An antibody Fv against a molybdopterin synthase sulfur carrier subunit

This site posed a problem of mixed chemistry: aromatic rings on the target's strands lay near a short, charged helix and loops offering backbone hydrogen bonds. The target was the sulfur carrier subunit of molybdopterin synthase from Alphaproteobacteria. All structures and binding effects here were computed, and none was measured.

Target: MKIFYFSWVREKVGISNEDFSLPQHVTNIEQLAKFLQSKGGGYSDAFADLSVIKAAVNREHVKLDCAISENDEVAFFPPVTGG

Starting Fv: VH: EVQLVESGPSLVKPSQTLSLTCSVTGDSVTSGQWNWIRKFPGNKLEFMGYIDQSGYPAYKPSLKSRISITRDTSKNQYFLQLNSVTAEDTATYYCARAVEIISELVSFLDYWGQGTSVTVSS VL: DIQMTQTTSSLSASLGDGITISCRASQDVRKNVNWYQQKPDGTVKLLIYYTSNLQSGVPSRFSGSGSGTDYSLTISNLEQEDIATYFCQQVDYVPDTFGGGTKLEIK

The predicted pose of the binder on its target:
Amino acid sequence: MKIFYFSWVREKVGISNEDFSLPQHVTNIEQLAKFLQSKGGGYSDAFADLSVIKAAVNREHVKLDCAISENDEVAFFPPVTGG
Amino acid sequence: EVQLVESGPSLVKPSQTLSLTCSVTGDSVTSGQWNWIRKFPGNKLEFMGYIDQSGYPAYKPSLKSRISITRDTSKNQYFLQLNSVTAEDTATYYCARAVEIISELVSFLDYWGQGTSVTVSS
Amino acid sequence: DIQMTQTTSSLSASLGDGITISCRASQDVRKNVNWYQQKPDGTVKLLIYYTSNLQSGVPSRFSGSGSGTDYSLTISNLEQEDIATYFCQQVDYVPDTFGGGTKLEIK
Repeated sequence: MKIFYFSWVREKVGISNEDFSLPQHVTNIEQLAKFLQSKGGGYSDAFADLSVIKAAVNREHVKLDCAISENDEVAFFPPVTGG
Repeated sequence: EVQLVESGPSLVKPSQTLSLTCSVTGDSVTSGQWNWIRKFPGNKLEFMGYIDQSGYPAYKPSLKSRISITRDTSKNQYFLQLNSVTAEDTATYYCARAVEIISELVSFLDYWGQGTSVTVSS
Repeated sequence: DIQMTQTTSSLSASLGDGITISCRASQDVRKNVNWYQQKPDGTVKLLIYYTSNLQSGVPSRFSGSGSGTDYSLTISNLEQEDIATYFCQQVDYVPDTFGGGTKLEIK
């Protein structure tokens, strides 16, 4: 799986994207975000409040309960006004 | 057409605060990510930080302790404050708009101001 | 921080020639490289994003390529308006960093 970070999420994590091996118990976006938060450091800071985190799967905006799989591209970014 | 214009003092004394304004036309400061970039003598460009669409700032880690970026939505302006300046802060300062395209997974600076020259000297 | 190196600081060429400007990253930046043009009057324009994507309104004589640590901007059929300094930028690792620039002069 490949994970992308934008805006202040990217600034806190420290990289624009990474390759990620999806654990079997991580099956949706919310679980992935919580797993990333548990890594500590910039990830803990970036994912501290999931109410201000938006996601996309395969370049389409999704809700946090969206299912994910090992071959997906996932993006995390803050809420934005306008396009 | 989006236009950005930097303004502020051309000379600042060491240990003082450098304060610059970027005036934006053709877009709203609430609709973009608004950057400060500087160019040192010798053409070295440095990303300093930005303010996002919701007014949340992000800073280069090495500047975090002395930088502040804010905005005034009623004037459609955003600002740089750089505290405790030294001669090493002598540069041309640019404002610029960043674009992030999530559907293409890319980021870039599409509009820049002309720059304002700032000298830090006694 | 990622160092972006443009070893050629200045280039001279003739109208109608092709030139290539190189940019080297201190580590793999995974194609997250942009190119900017700064004209003598100070005007800055985006040319290329993500290694090879041409920005809208930029002439097709500009192109970009590269991967890993090595990236290039190519300008074919040089015109007088191409007199400028060219900068690369990486956006893969925080903080974003720029190359030192390559000044193009036309004889």

Numbering ran sequentially along each chain, not by an antibody convention. Binder residues are marked heavy or light, and all others belong to the target. Each mutant was made from, and compared with, the best design so far, the incumbent.

1. The heavy I102->F mutant was predicted to bind the target worse. At this CDR-H3 position, both side chains packed against F6 and F77, so the contacts did not explain the loss. A rigid ring may have fitted this aromatic patch less well than a branched chain.

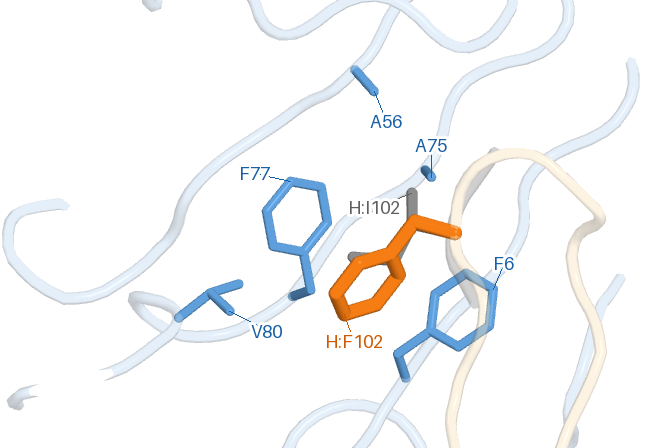
Heavy I102->F near F6, A56, A75, F77 and V80, with the old side chain gray, the new one orange and target residues blue. Only one of the repeated predictions is pictured each time, with dashes for its possible hydrogen bonds; the description keeps to bonds found in a majority of the models.

2. Light V94->T, in CDR-L3, appeared to make the binder less potent in the prediction. Threonine kept valine's packing on R10, E11 and G14 and its backbone pairing with G14, and added a hydrogen bond to the G14 backbone. That bond perhaps failed to repay the cost of stripping water from the hydroxyl.

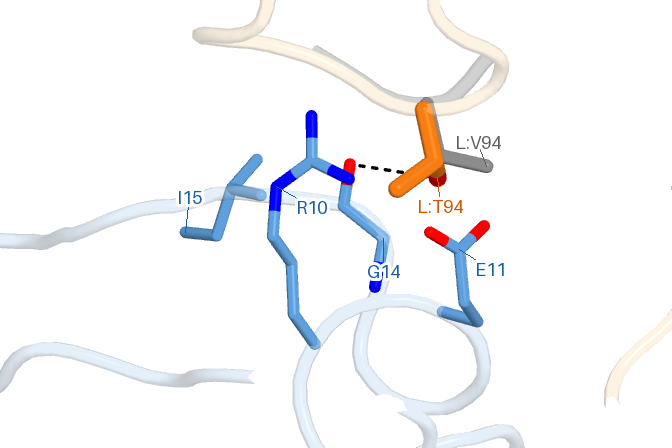
Light V94->T beside R10, E11, G14 and I15.

3. With light D92->N introduced, the computed verdict was improvement. Asparagine kept the main hydrogen bonds to S16 and N17. Light R30 loosened its hold on N17 and formed a salt bridge with D19, though it also approached the like-charged K2. Removing a negative charge may have freed that arginine to pair with the target. This mutant became the incumbent.

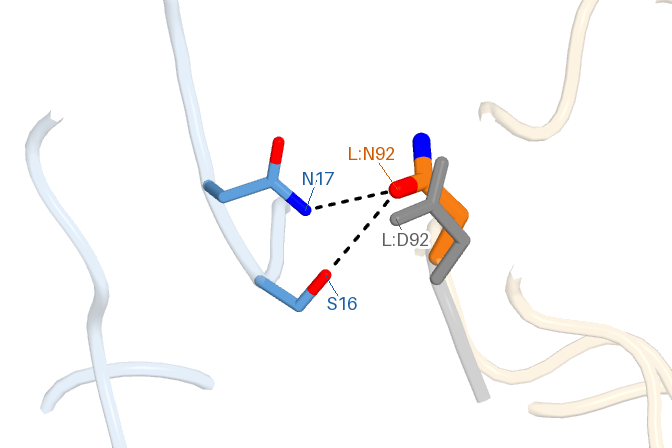
Light D92->N beside S16 and N17.

4. Heavy Y56->S was a probable wash for predicted binding. The CDR-H2 tyrosine had packed on W8 and hydrogen-bonded to K12, whereas serine made no lasting contact. Those interactions apparently added little on balance. Tyrosine stayed.

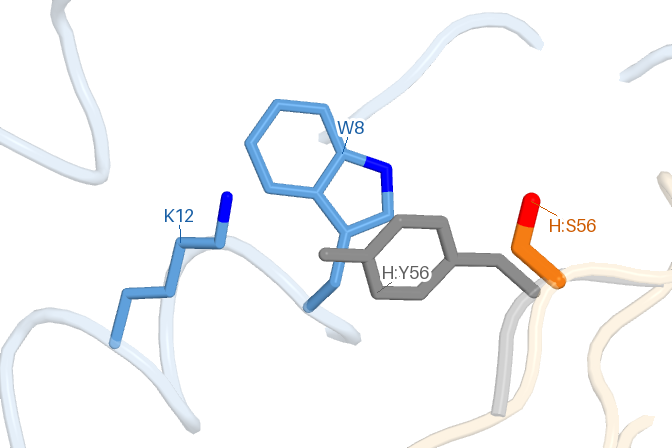
Heavy Y56->S beside W8 and K12.

5. The binder was altered by light V94->T again, now alongside light N92, and its modelled grip loosened. Threonine again kept valine's contacts and added the bond to the G14 backbone. The repeat suggested that a small polar side chain suited this spot poorly.

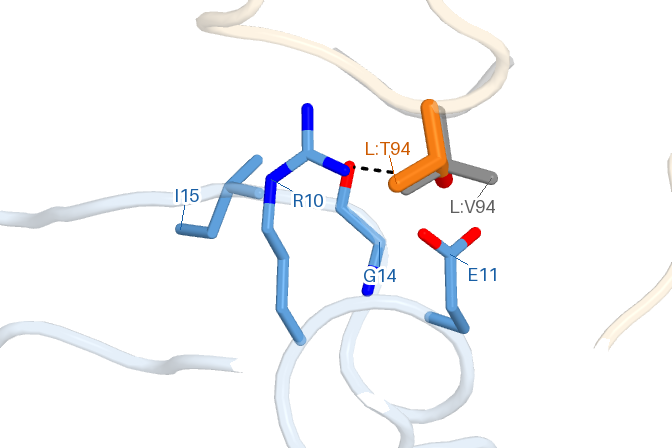
Light V94->T with R10, E11, G14 and I15.

6. The light V91->I mutant gained predicted affinity and became the incumbent. The backbone of this CDR-L3 residue had hydrogen-bonded to R10 and now reached S16 too. No side-chain packing on the target appeared, so the extra bulk may have acted by positioning the loop.

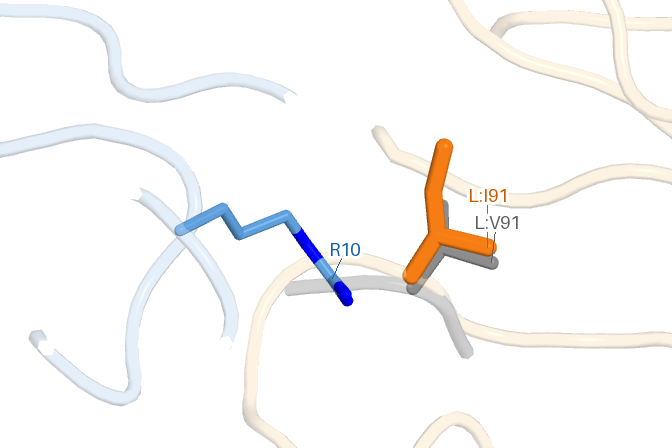
Light V91->I near R10.

7. The light R30->Y/I91->D/V94->I mutant was predicted to bind far worse. In CDR-L1, light Y30 gave up the D19 salt bridge and N17 hydrogen bond, and only grazed the target. Light D91 kept the backbone bonds but put a charge in place of a hydrocarbon, while light I94 lost the packing on E11. Any of these could have contributed, and none was tested alone.

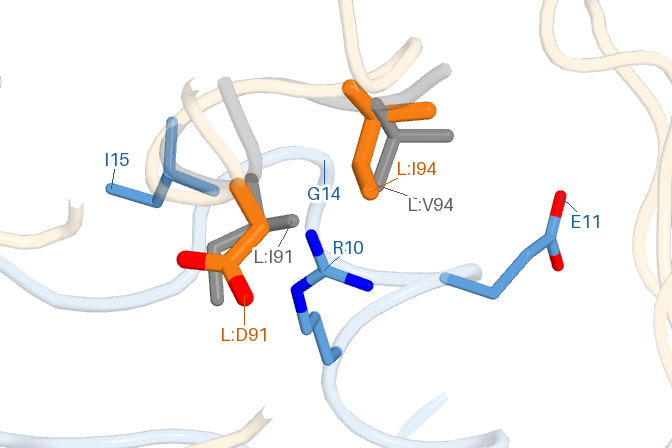
Light V94->I and light I91->D near R10, E11, G14 and I15.

8. Heavy Y50->F seemed to render the binder more potent in the model and was carried forward. The CDR-H2 tyrosine had by then only packed on E11; phenylalanine packed on S7 as well. Heavy F47 settled against E11 and heavy A58 against W8, although heavy E100 lost a hydrogen bond to S7 and light D96 neared the like-charged E11. Shedding a hydroxyl with no target partner plausibly allowed closer packing.

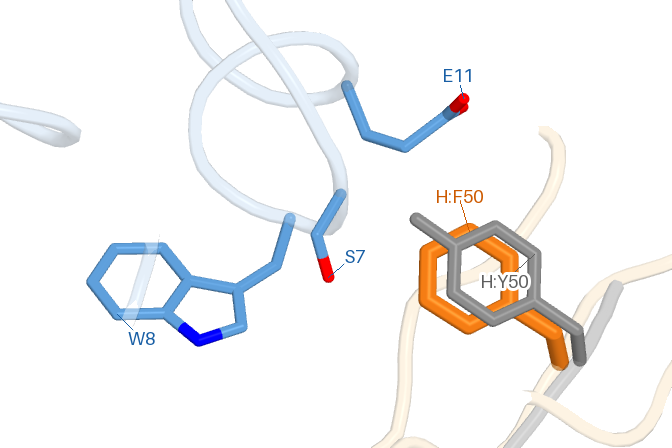
Heavy Y50->F beside S7, W8 and E11.

9. When heavy Q53->D was introduced, the predicted verdict was impairment. This CDR-H2 glutamine had packed on V80 and hydrogen-bonded to its backbone. Aspartate packed on V80 and T81 but lost the bond, perhaps because it was shorter and lacked a side-chain donor.

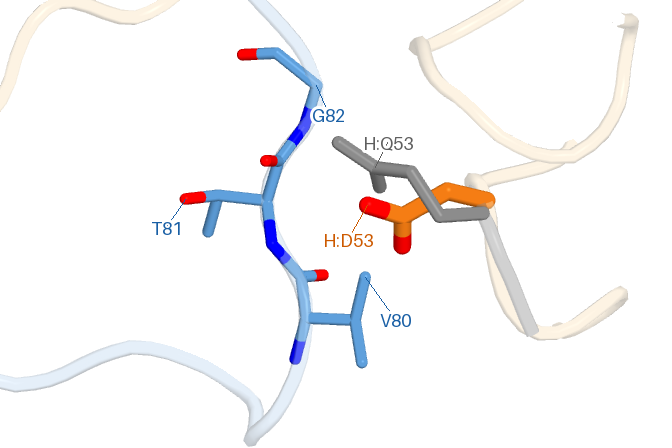
Heavy Q53->D beside V80, T81 and G82.

10. Light N92->H left binding probably unchanged in the computation. Histidine kept the backbone pairing and a hydrogen bond with S16, and packed on N17 where asparagine had hydrogen-bonded to it. The exchange seemed even, and the incumbent stood.

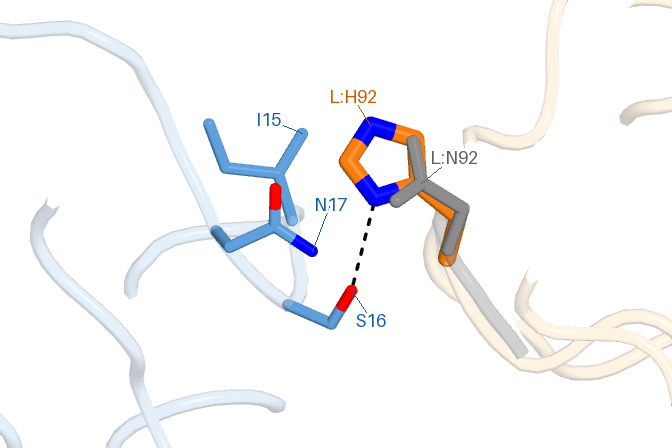
Light N92->H beside I15, S16 and N17.

11. Light N92->G loosened the binder's predicted grip. Only the backbone pairing with S16 survived, without asparagine's other bonds to S16 and N17. The position apparently needed a side chain to engage them, and glycine may also have made the loop more flexible.

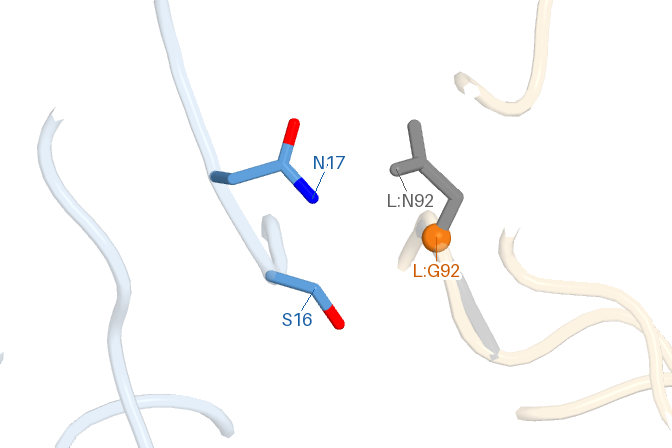
Light N92->G beside S16 and N17.

12. The light I91->Y mutant kept its computed affinity, and isoleucine stayed. The backbone bonds to R10 and S16 were unchanged. This fitted a position that met the target through its main chain and tolerated side chains bulkier than valine.

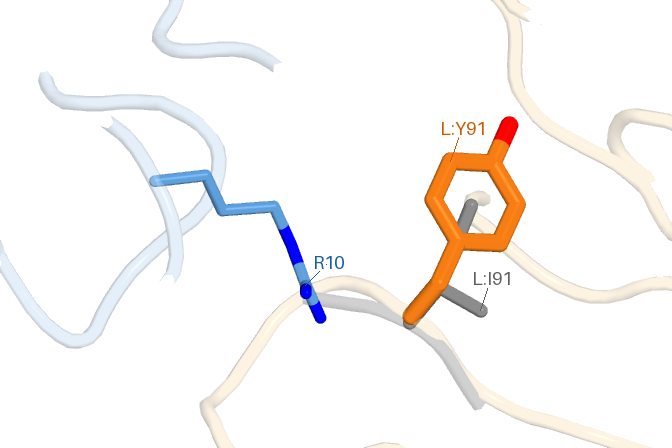
Light I91->Y near R10.

13. The heavy S54->G mutant was expected to bind about as well and was not kept. Neither residue held a steady contact with the target from this CDR-H2 position. Heavy F47 lost its packing on E11, a contact that came and went with little relation to outcome.

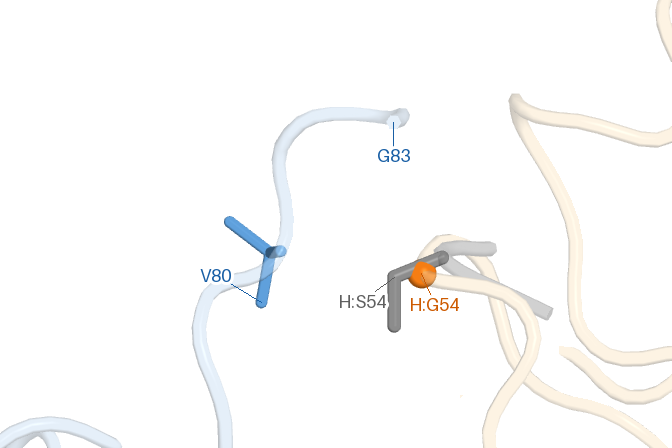
Heavy S54->G near V80 and G83.

14. Heavy L105->N appeared to leave the modelled binder less potent. The CDR-H3 leucine had packed on F4, F6 and R59, whereas asparagine touched only F4. A regained backbone bond from heavy S103 to R59 did not compensate. A polar amide probably covered these aromatic rings poorly.

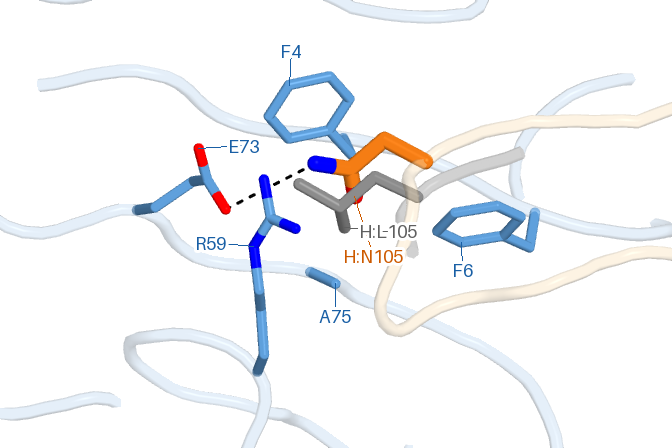
Heavy L105->N among F4, F6, R59, E73 and A75.

15. With heavy I101->S/light N92->H/light V94->Y introduced, the predicted verdict was improvement, and this mutant became the incumbent. Heavy S101 brushed F6, where isoleucine had made no steady contact. Light H92 traded the N17 hydrogen bond for packing on I15 and N17, and light Y94 kept valine's contacts.

Elsewhere, heavy D52 bonded to S7, heavy S103 bonded to R59 and heavy L105 reached E73, while heavy F47 and F50 left E11 and heavy A58 left W8. Histidine alone had been neutral, which hinted at the other mutations or the combination, but no single one could be credited.

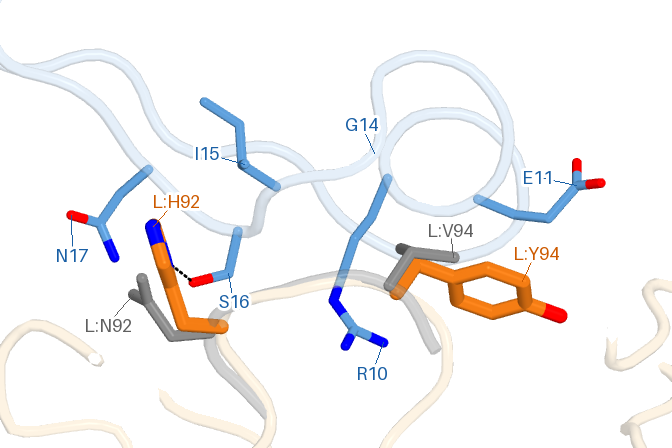
Light N92->H and light V94->Y beside R10, E11, G14, I15, S16 and N17.

16. Heavy S54->G, tried on the new incumbent, was again a probable wash for computed binding. Glycine just grazed T81, where serine had no steady contact, and serine stayed.

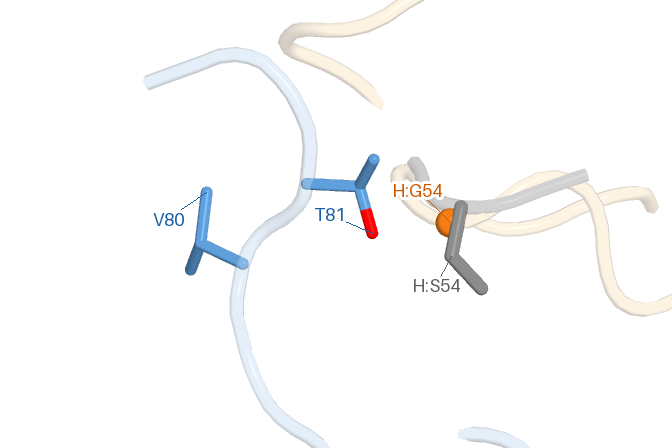
Heavy S54->G near V80 and T81.

The best design overall was mutant 15, carrying heavy Y50->F/I101->S and light V91->I/D92->H/V94->Y. It was predicted to bind far better than the start, with a confidently modelled interface.

Final Fv: VH: EVQLVESGPSLVKPSQTLSLTCSVTGDSVTSGQWNWIRKFPGNKLEFMGFIDQSGYPAYKPSLKSRISITRDTSKNQYFLQLNSVTAEDTATYYCARAVESISELVSFLDYWGQGTSVTVSS VL: DIQMTQTTSSLSASLGDGITISCRASQDVRKNVNWYQQKPDGTVKLLIYYTSNLQSGVPSRFSGSGSGTDYSLTISNLEQEDIATYFCQQIHYYPDTFGGGTKLEIK

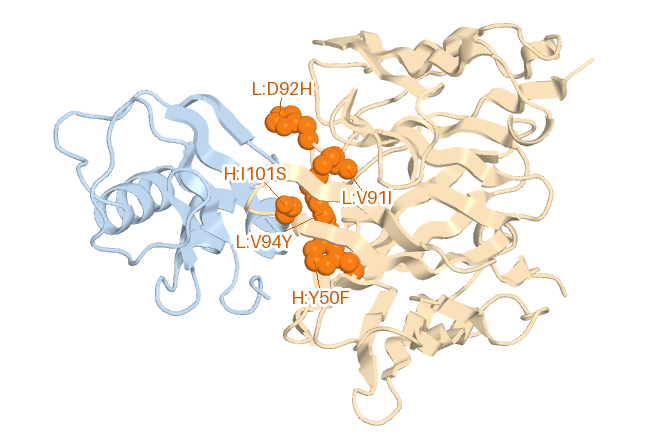
The whole final complex, with the target pale blue, the binder pale orange and side chains that differ from the start as orange spheres.

On the target's aromatic patch of F4, F6 and F77, the predictions favored branched aliphatic side chains: heavy I102 over phenylalanine and heavy L105 over asparagine. They preferred phenylalanine to tyrosine at heavy 50, beside S7, and glutamine to aspartate at heavy 53, beside V80. Heavy 54 and 56 tolerated smaller residues.

Along G14 to N17, the predictions favored a CDR-L3 that paired backbone with backbone. Light 91 did best with isoleucine or tyrosine, and light 92 with asparagine or histidine rather than aspartate or glycine. Light 94 suited valine, or tyrosine within the final combination, while threonine there was a change to avoid. So was the light R30->Y/I91->D/V94->I combination. The salt bridges from light R30 to D19 and light D96 to R10 remained in the final model, though neither was tested in isolation.